The site on this Acinetobacter peptidase poses a problem of mixed chemistry: along one helix and the adjoining loop, aliphatic side chains sit among glycines and polar or charged groups. A binder has to cover the greasy surface without stranding those groups away from water.

Target: MCVLTLTGCQQSTHLSPTIPANLLEPCADLQKLESGQGKEVLLWSIDTVAKYNDCKAKHGAIVKALK

Starting design, a 94-residue minibinder: SGRYLIAVKIFGIFTRISIKLGDFKFLSEAFELFKELMEPKVEKNPRIRSRYEKVVSILDEVLKNIISSEATLNLVLHHMRALAEVVEEDEAAN

This is the structural model for those sequences.
């Protein structure tokens, strides 16, 4: 671990929150809806909700990590 | 993240809107994709298959006969809610 400094380990383990790098990646962009056809609208809607749910979960995990 | 549950819920909304507006072309197109999306879950889970087959049977009749009655709409939505419940239970177990 941090054995190279007499006080560095304590400073590196201060109550500073650690956020996993994967949580710092931007949330996915939404695809453009190109038509009103039923297959495309259904697929777009499902994909959009899934992306929102994933982004919301990421935000929640970050908030939890900062507490 | 519960993509099957999302599919059931969104398709339920589209079913209600399509039948109320009489847009059976939109409903038919969305229905075909919905069947494709649900196939993996239906193959693996008999409880999901049971609820799914009821929904499919009713919507096949709706599209064949262009049914827009409130009673039929309420019936299919009832079964879609039952399908959503079983899918949710399955996703929670996995």
């Amino acid at each position: 671990m941090c054995v190279l400094t007499l006080t560095g380990c304590q400073q590196s383990t201060h109550l500073s929150p650690t956020i996993p790098a994967n949580l710092l990646e931007p949330c996915a962009d939404l695809q453009k809806l190109e038509s009103g056809q039923g297959k495309e609208v259904l697929l777009w809607s499902i994909d959009t909700v899934a992306k929102y749910n994933d982004c919301k979960a990421k935000h929640g995990a970050i908030v939890k990590a900062l507490k | 993240s519960g993509r099957y549950l999302i599919a059931v819920k969104i398709f339920g909304i589209f079913t209600r809107i399509s039948i109320k507006l009489g847009d059976f072309k939109f409903l038919s197109e969305a229905f075909e994709l919905f069947k494709e999306l649900m196939e993996p879950k239906v193959e693996k889970n008999p409880r999901i298959r049971s609820r799914y087959e009821k929904v499919v049977s009713i919507l096949d009749e709706v599209l064949k006969n262009i049914i827009s009655s409130e009673a039929t709409l309420n019936l299919v939505l009832h079964h879609m809610r039952a399908l959503a419940e079983v899918v949710e239970e399955d996703e929670a177990a996995n």

All structures and changes in binding here are computed predictions; none is measured. Each round makes substitutions in the reference, the best binder so far, and only an improvement is carried forward.

## Round 1: A7G, F14L, E36S

On the binder's first helix, A7 touches target I46, and F14 covers target V41, L42 and S45. On the second, E36 grazes target K39. For this variant, we'd expect binding far weaker than the reference's. No reliable binding mode emerges, and the substitutions' effects cannot be separated here.

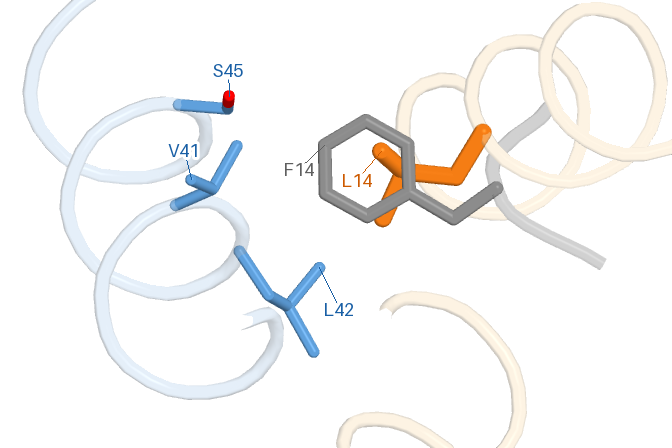
F14L beside target V41, L42 and S45, with the old side chain gray, the new one orange and target residues blue. The close-ups each come from a single predicted structure, whose polar contacts are dashed; only those that persist from model to model count as bonds in the text.

## Round 2: F14L

Only the ring over target V41, L42 and S45 is replaced. With F14L present, the binder's hold is predicted to loosen greatly. The model again cannot place the binder, so F14L alone could account for round 1. Leucine is hydrophobic, but probably too short or awkwardly branched for this patch.

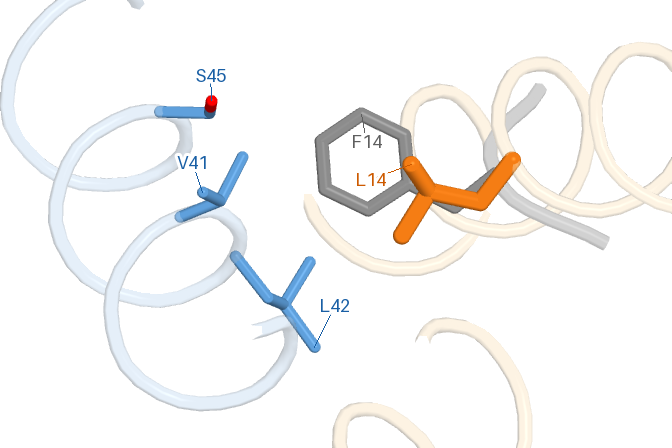
F14L with target V41, L42 and S45.

## Round 3: F14M, E29W, E36N

Binder F14 and E36 change along with E29, which hydrogen-bonds to the backbone of target G38. Variant against reference, the predicted advantage lies heavily with the reference. The complex is poorly defined. Tryptophan cannot replace glutamate as a hydrogen-bond acceptor, which may matter, but no substitution is isolated.

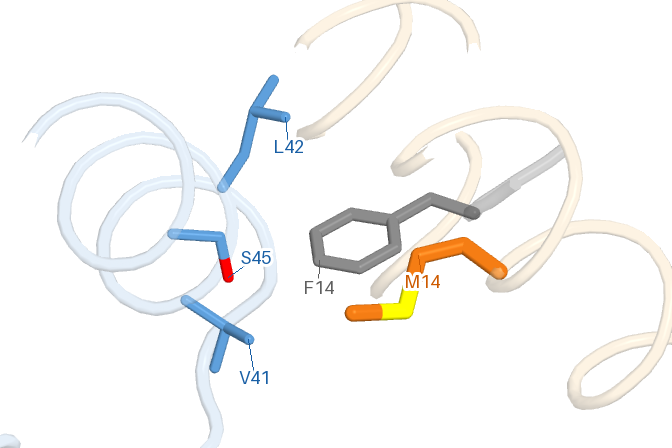
F14M, laid onto the earlier design's pose, with target V41, L42 and S45.

## Round 4: F26Y

Binder F26, on the second helix, rests against target Q37, G38 and V41, where loop meets helix. Adding a hydroxyl appears highly detrimental to modelled binding. Tyrosine keeps G38 and reaches target G36, but loses Q37 and V41. Accommodating the hydroxyl probably pulls the ring off the valine.

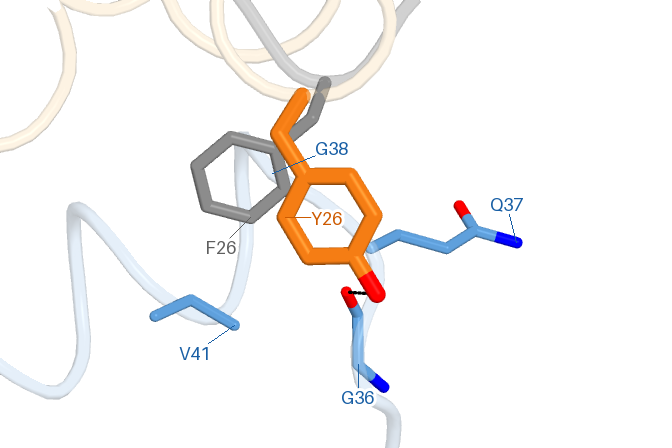
F26Y with target G36, Q37, G38 and V41.

## Round 5: R3K, A30L, T72I

Binder R3 forms a salt bridge with target D47, A30 sits against target G38 and L42, and T72 has no lasting target contact. For binding, the combination is predicted to be very detrimental. No convincing complex forms. Lysine preserves the charge, so crowding at position 30 is a plausible suspect.

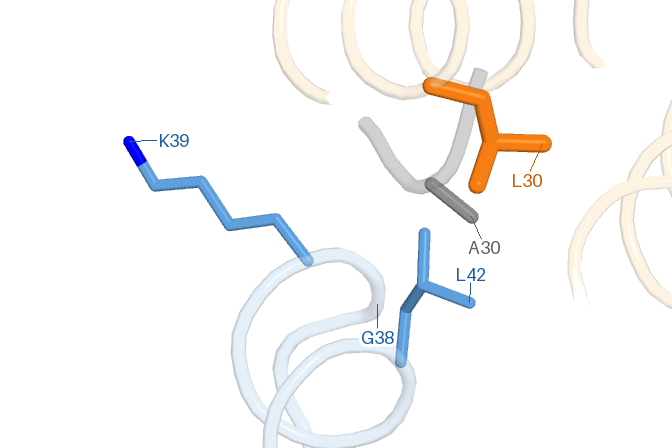
A30L with target G38, K39 and L42.

## Round 6: F34M

Binder F34, on the second helix, only brushes target L42. For F34M, we'd expect weaker binding than the reference's. Methionine makes no persistent contact; binder E36 gains a salt bridge to target K39, while R3 loses its bridge to target D47. Perhaps the ring helps position the binder's helices.

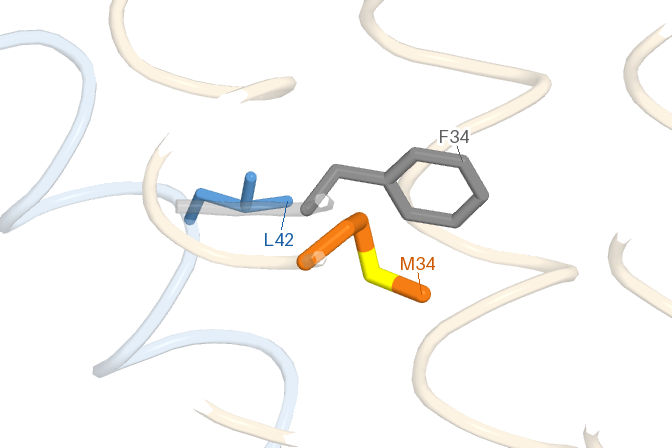
F34M with target L42.

## Round 7: S1R, R3F, F34I

Binder S1 grazes target N53, R3 pairs with target D47, and F34 brushes target L42. With these substitutions, the hold is predicted to loosen. R1 contacts nothing steadily, F3 meets target L43 and I46, and I34 meets L42. Binder I10 gains target S45 and E36 pairs with K39, but binder F11 loses L42 and F26 loses Q37. The new packing may come at the expense of the existing fit.

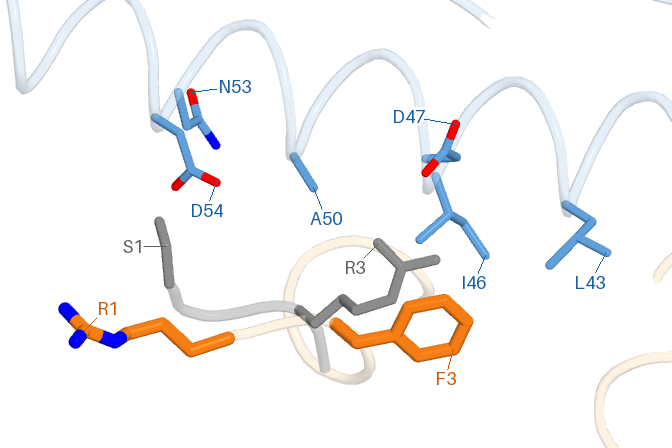
R3F and S1R with target L43, I46, D47, A50, N53 and D54.

## Round 8: A30L

The methyl of binder A30 tucks against target G38 and L42. Leucine against alanine, the predicted advantage goes to the reference by a wide margin. The binder finds no settled position, so this substitution alone could explain round 5. Glycine lets a helix approach closely, probably leaving no room for leucine.

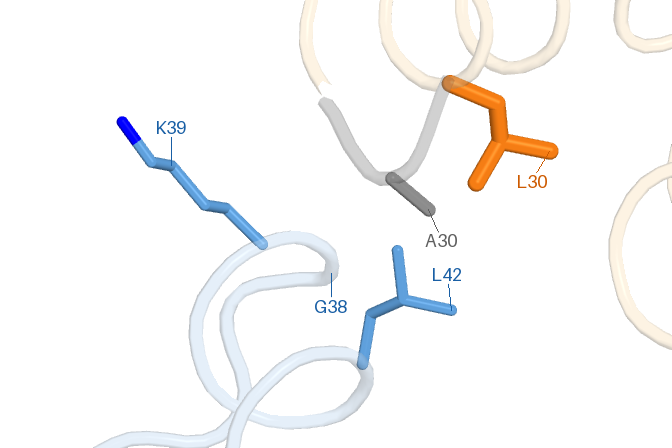
A30L beside target G38, K39 and L42.

## Round 9: L33D, L75K, V76I

Binder L33 lies across target K39, L42 and L43; L75 and V76, on the fourth helix, have no regular target partner. The set appears severely detrimental to computed binding. There is no trustworthy complex to inspect. Burying aspartate beside leucines could be costly, though L75K might also disturb the fold.

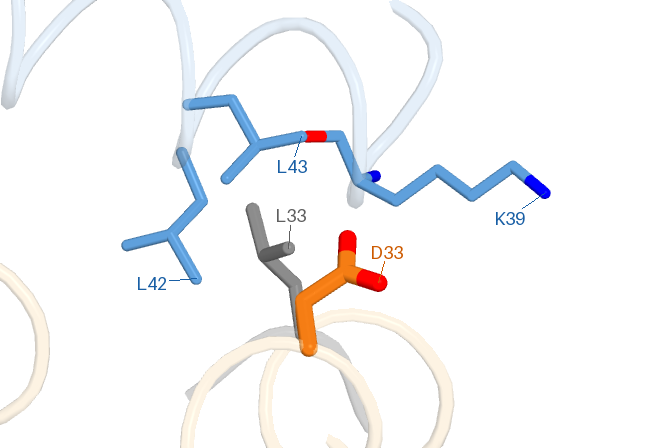
L33D with target K39, L42 and L43.

## Round 10: A7Y

Binder A7 sits directly against target I46. For binding, tyrosine here is predicted to be strongly detrimental. The binder's placement becomes uncertain, most likely because the ring cannot fit into a methyl's space.

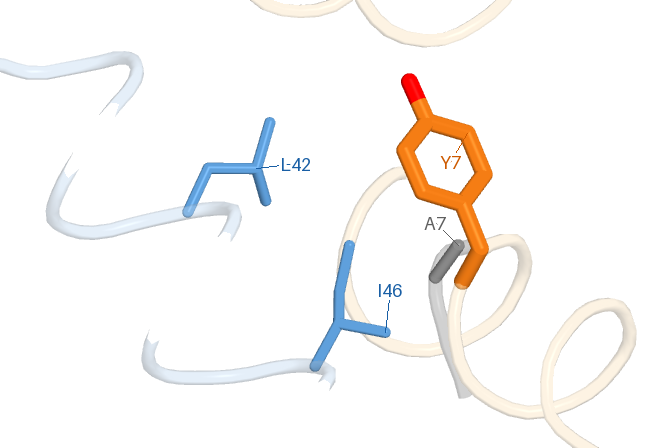
A7Y with target L42 and I46.

## Round 11: I6V, F26Y, E29D

Binder I6 covers target I46, V49 and A50, while F26 and E29 meet the region around target G38. We'd expect this variant to bind far more weakly than the reference. It adopts no clear orientation. F26Y is already damaging alone, so we learn little about shortening the other two.

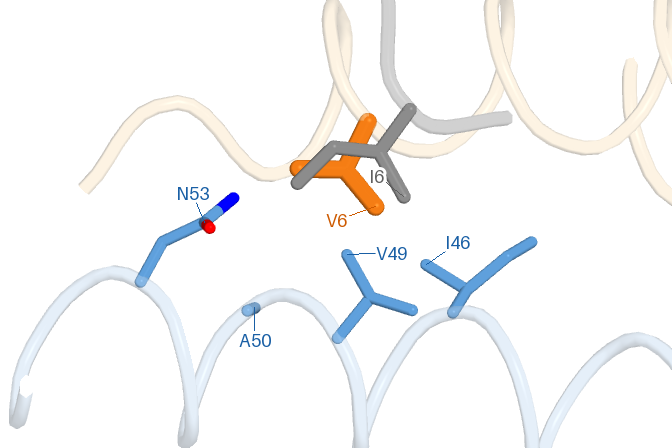
I6V with target I46, V49, A50 and N53.

## Round 12: I10K

Binder I10, on the first helix, leans on target L42 and I46. With lysine there, the hold is predicted to loosen sharply. No dependable interface remains, plausibly because a full charge is expensive to bury against those aliphatic side chains.

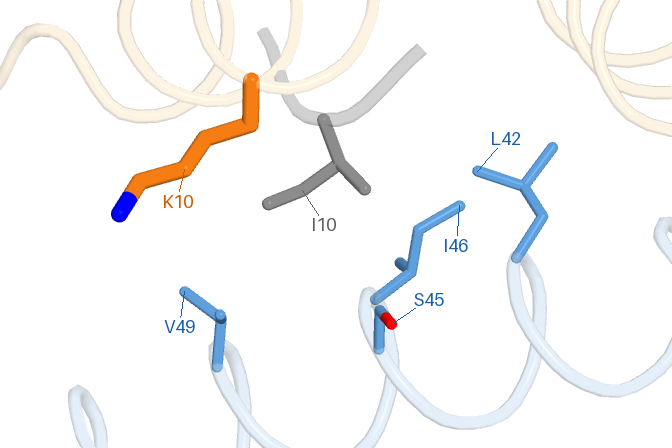
I10K, laid onto the earlier design's pose, with target L42, S45, I46 and V49.

## Round 13: R3L, L33A, I66R

Binder R3 pairs with target D47, L33 spans target K39, L42 and L43, and loop residue I66 has no stable target contact. Against the reference, the variant has a large predicted advantage, and all three substitutions enter the new reference.

L3 just grazes target I46, A33 keeps K39 and L43, and R66 stays off the interface. The salt bridge is evidently dispensable here. A smaller residue at 33 may let the helix seat better, but the contacts neither explain the gain nor assign it to one substitution.

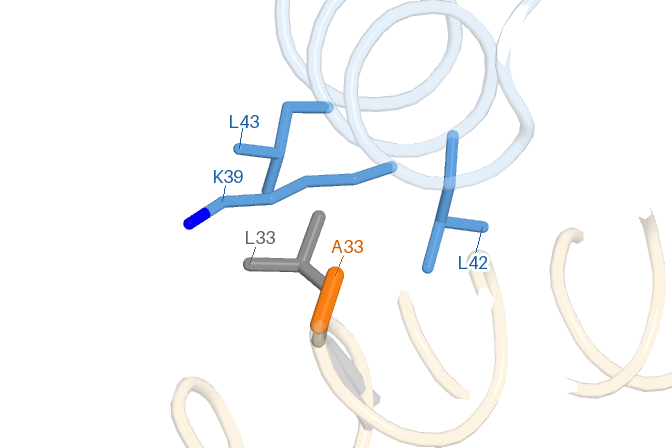
L33A with target K39, L42 and L43.

## Round 14: E61D

Binder E61, on the third helix, has no sustained contact with the target. Shortening it appears inconsequential for predicted binding, and the reference stands. Aspartate also stays clear, although binder A33 loses target L43. Keeping the same charge outside the interface presumably changes little.

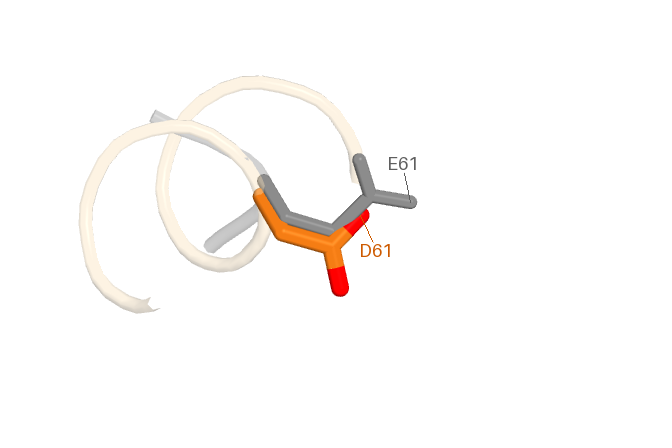
E61D, with no target residue close enough to draw.

## Round 15: I10Q

Glutamine replaces the binder isoleucine lying on target L42 and I46. For binding, I10Q is predicted to be beneficial, and it joins the reference. Q10 hydrogen-bonds to target S45 and lies along I46 and V49; binder F14 picks up S45, while A33 loses target L43. Unlike lysine, glutamine is neutral, and it probably satisfies the serine hydroxyl while its methylenes preserve hydrophobic contact.

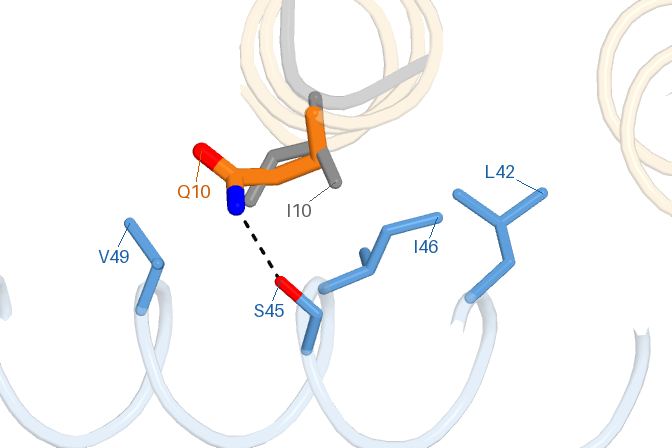
I10Q with target L42, S45, I46 and V49.

## Round 16: F11N

Binder F11, on the first helix, presses against target L42. For F11N, we'd expect much weaker binding than the reference's. The model yields no well-defined complex. A small polar amide probably cannot cover the leucine as the ring does.

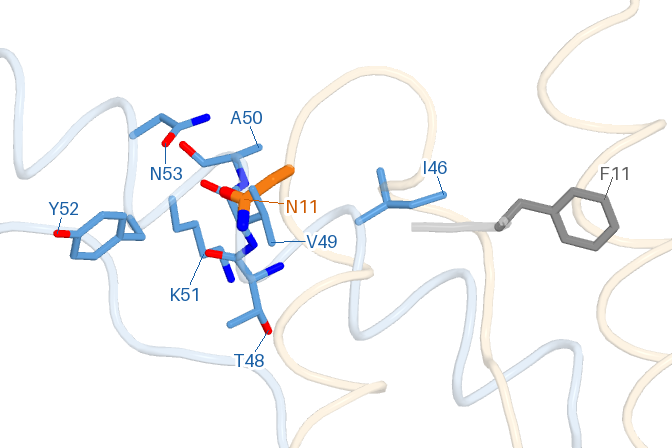
F11N, laid onto the earlier design's pose, with target residues including I46, V49, A50 and N53.

## Round 17: F14M

Binder F14 still covers target V41, L42 and S45. With methionine there, the hold is predicted to stay about the same, so the reference keeps phenylalanine. M14 touches target G38, V41 and L42, while binder A30 loses L42. A long, flexible chain may fit where leucine does not, although F14L belongs to an earlier background.

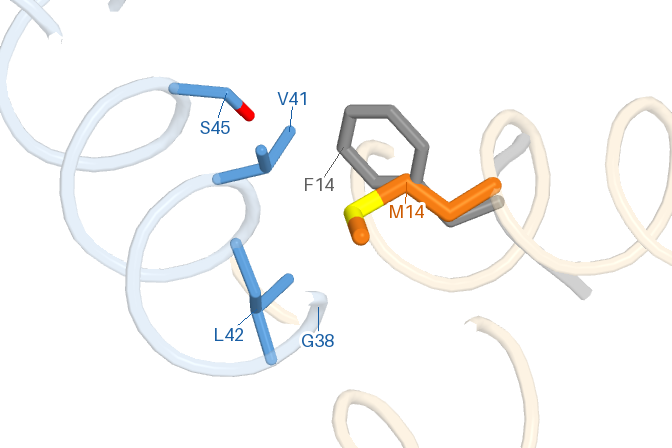
F14M with target G38, V41, L42 and S45.

## Round 18: I6R

Binder I6 rests on target I46, V49 and A50. Arginine against isoleucine, the prediction strongly favors the reference. R6 keeps I46 and V49 but loses A50. Binder A7 also loses target I46 and Q10 loses V49, though E36 gains a salt bridge to target K39. The long, charged side chain probably unseats this stretch of the first helix.

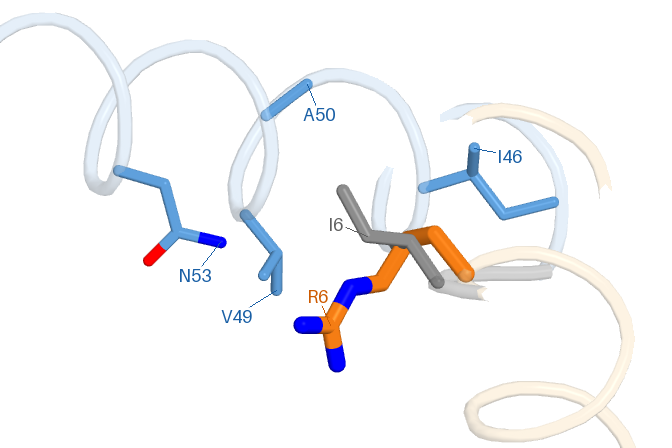
I6R with target I46, V49, A50 and N53.

## What the target asks of a binder

The best design comes from round 15. It carries R3L, I10Q, L33A and I66R, and is predicted to bind far better than the start, through a confidently modelled interface.

Final design: SGLYLIAVKQFGIFTRISIKLGDFKFLSEAFEAFKELMEPKVEKNPRIRSRYEKVVSILDEVLKNRISSEATLNLVLHHMRALAEVVEEDEAAN

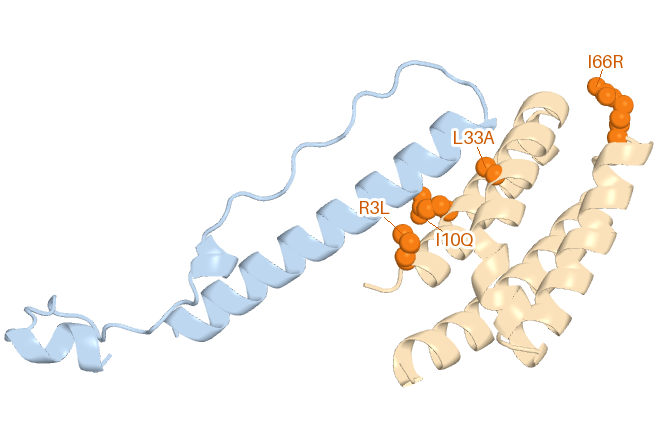
The final complex, with the target pale blue, the binder pale orange and side chains that differ from the start as orange spheres.

The predictions favor a mostly hydrophobic face, built from two binder helices, over target V41, L42, I46 and V49. On the first helix, that means aliphatic I6, small A7, the ring of F11, and phenylalanine or methionine at 14, with neutral Q10 hydrogen-bonding to target S45. On the second, F26 and small A30 sit against target G38, whose backbone E29 hydrogen-bonds. Binder A33 touches target K39, though support for it comes only in combination with R3L and I66R.

The predictions disfavor positive charge at binder positions 6 and 10, bulk at 7 and 30, asparagine at 11, leucine at 14, a hydroxyl on F26 and, less severely, loss of the ring at 34. They appear to reward close fit and a well-placed hydrogen bond more than salt bridges at the rim.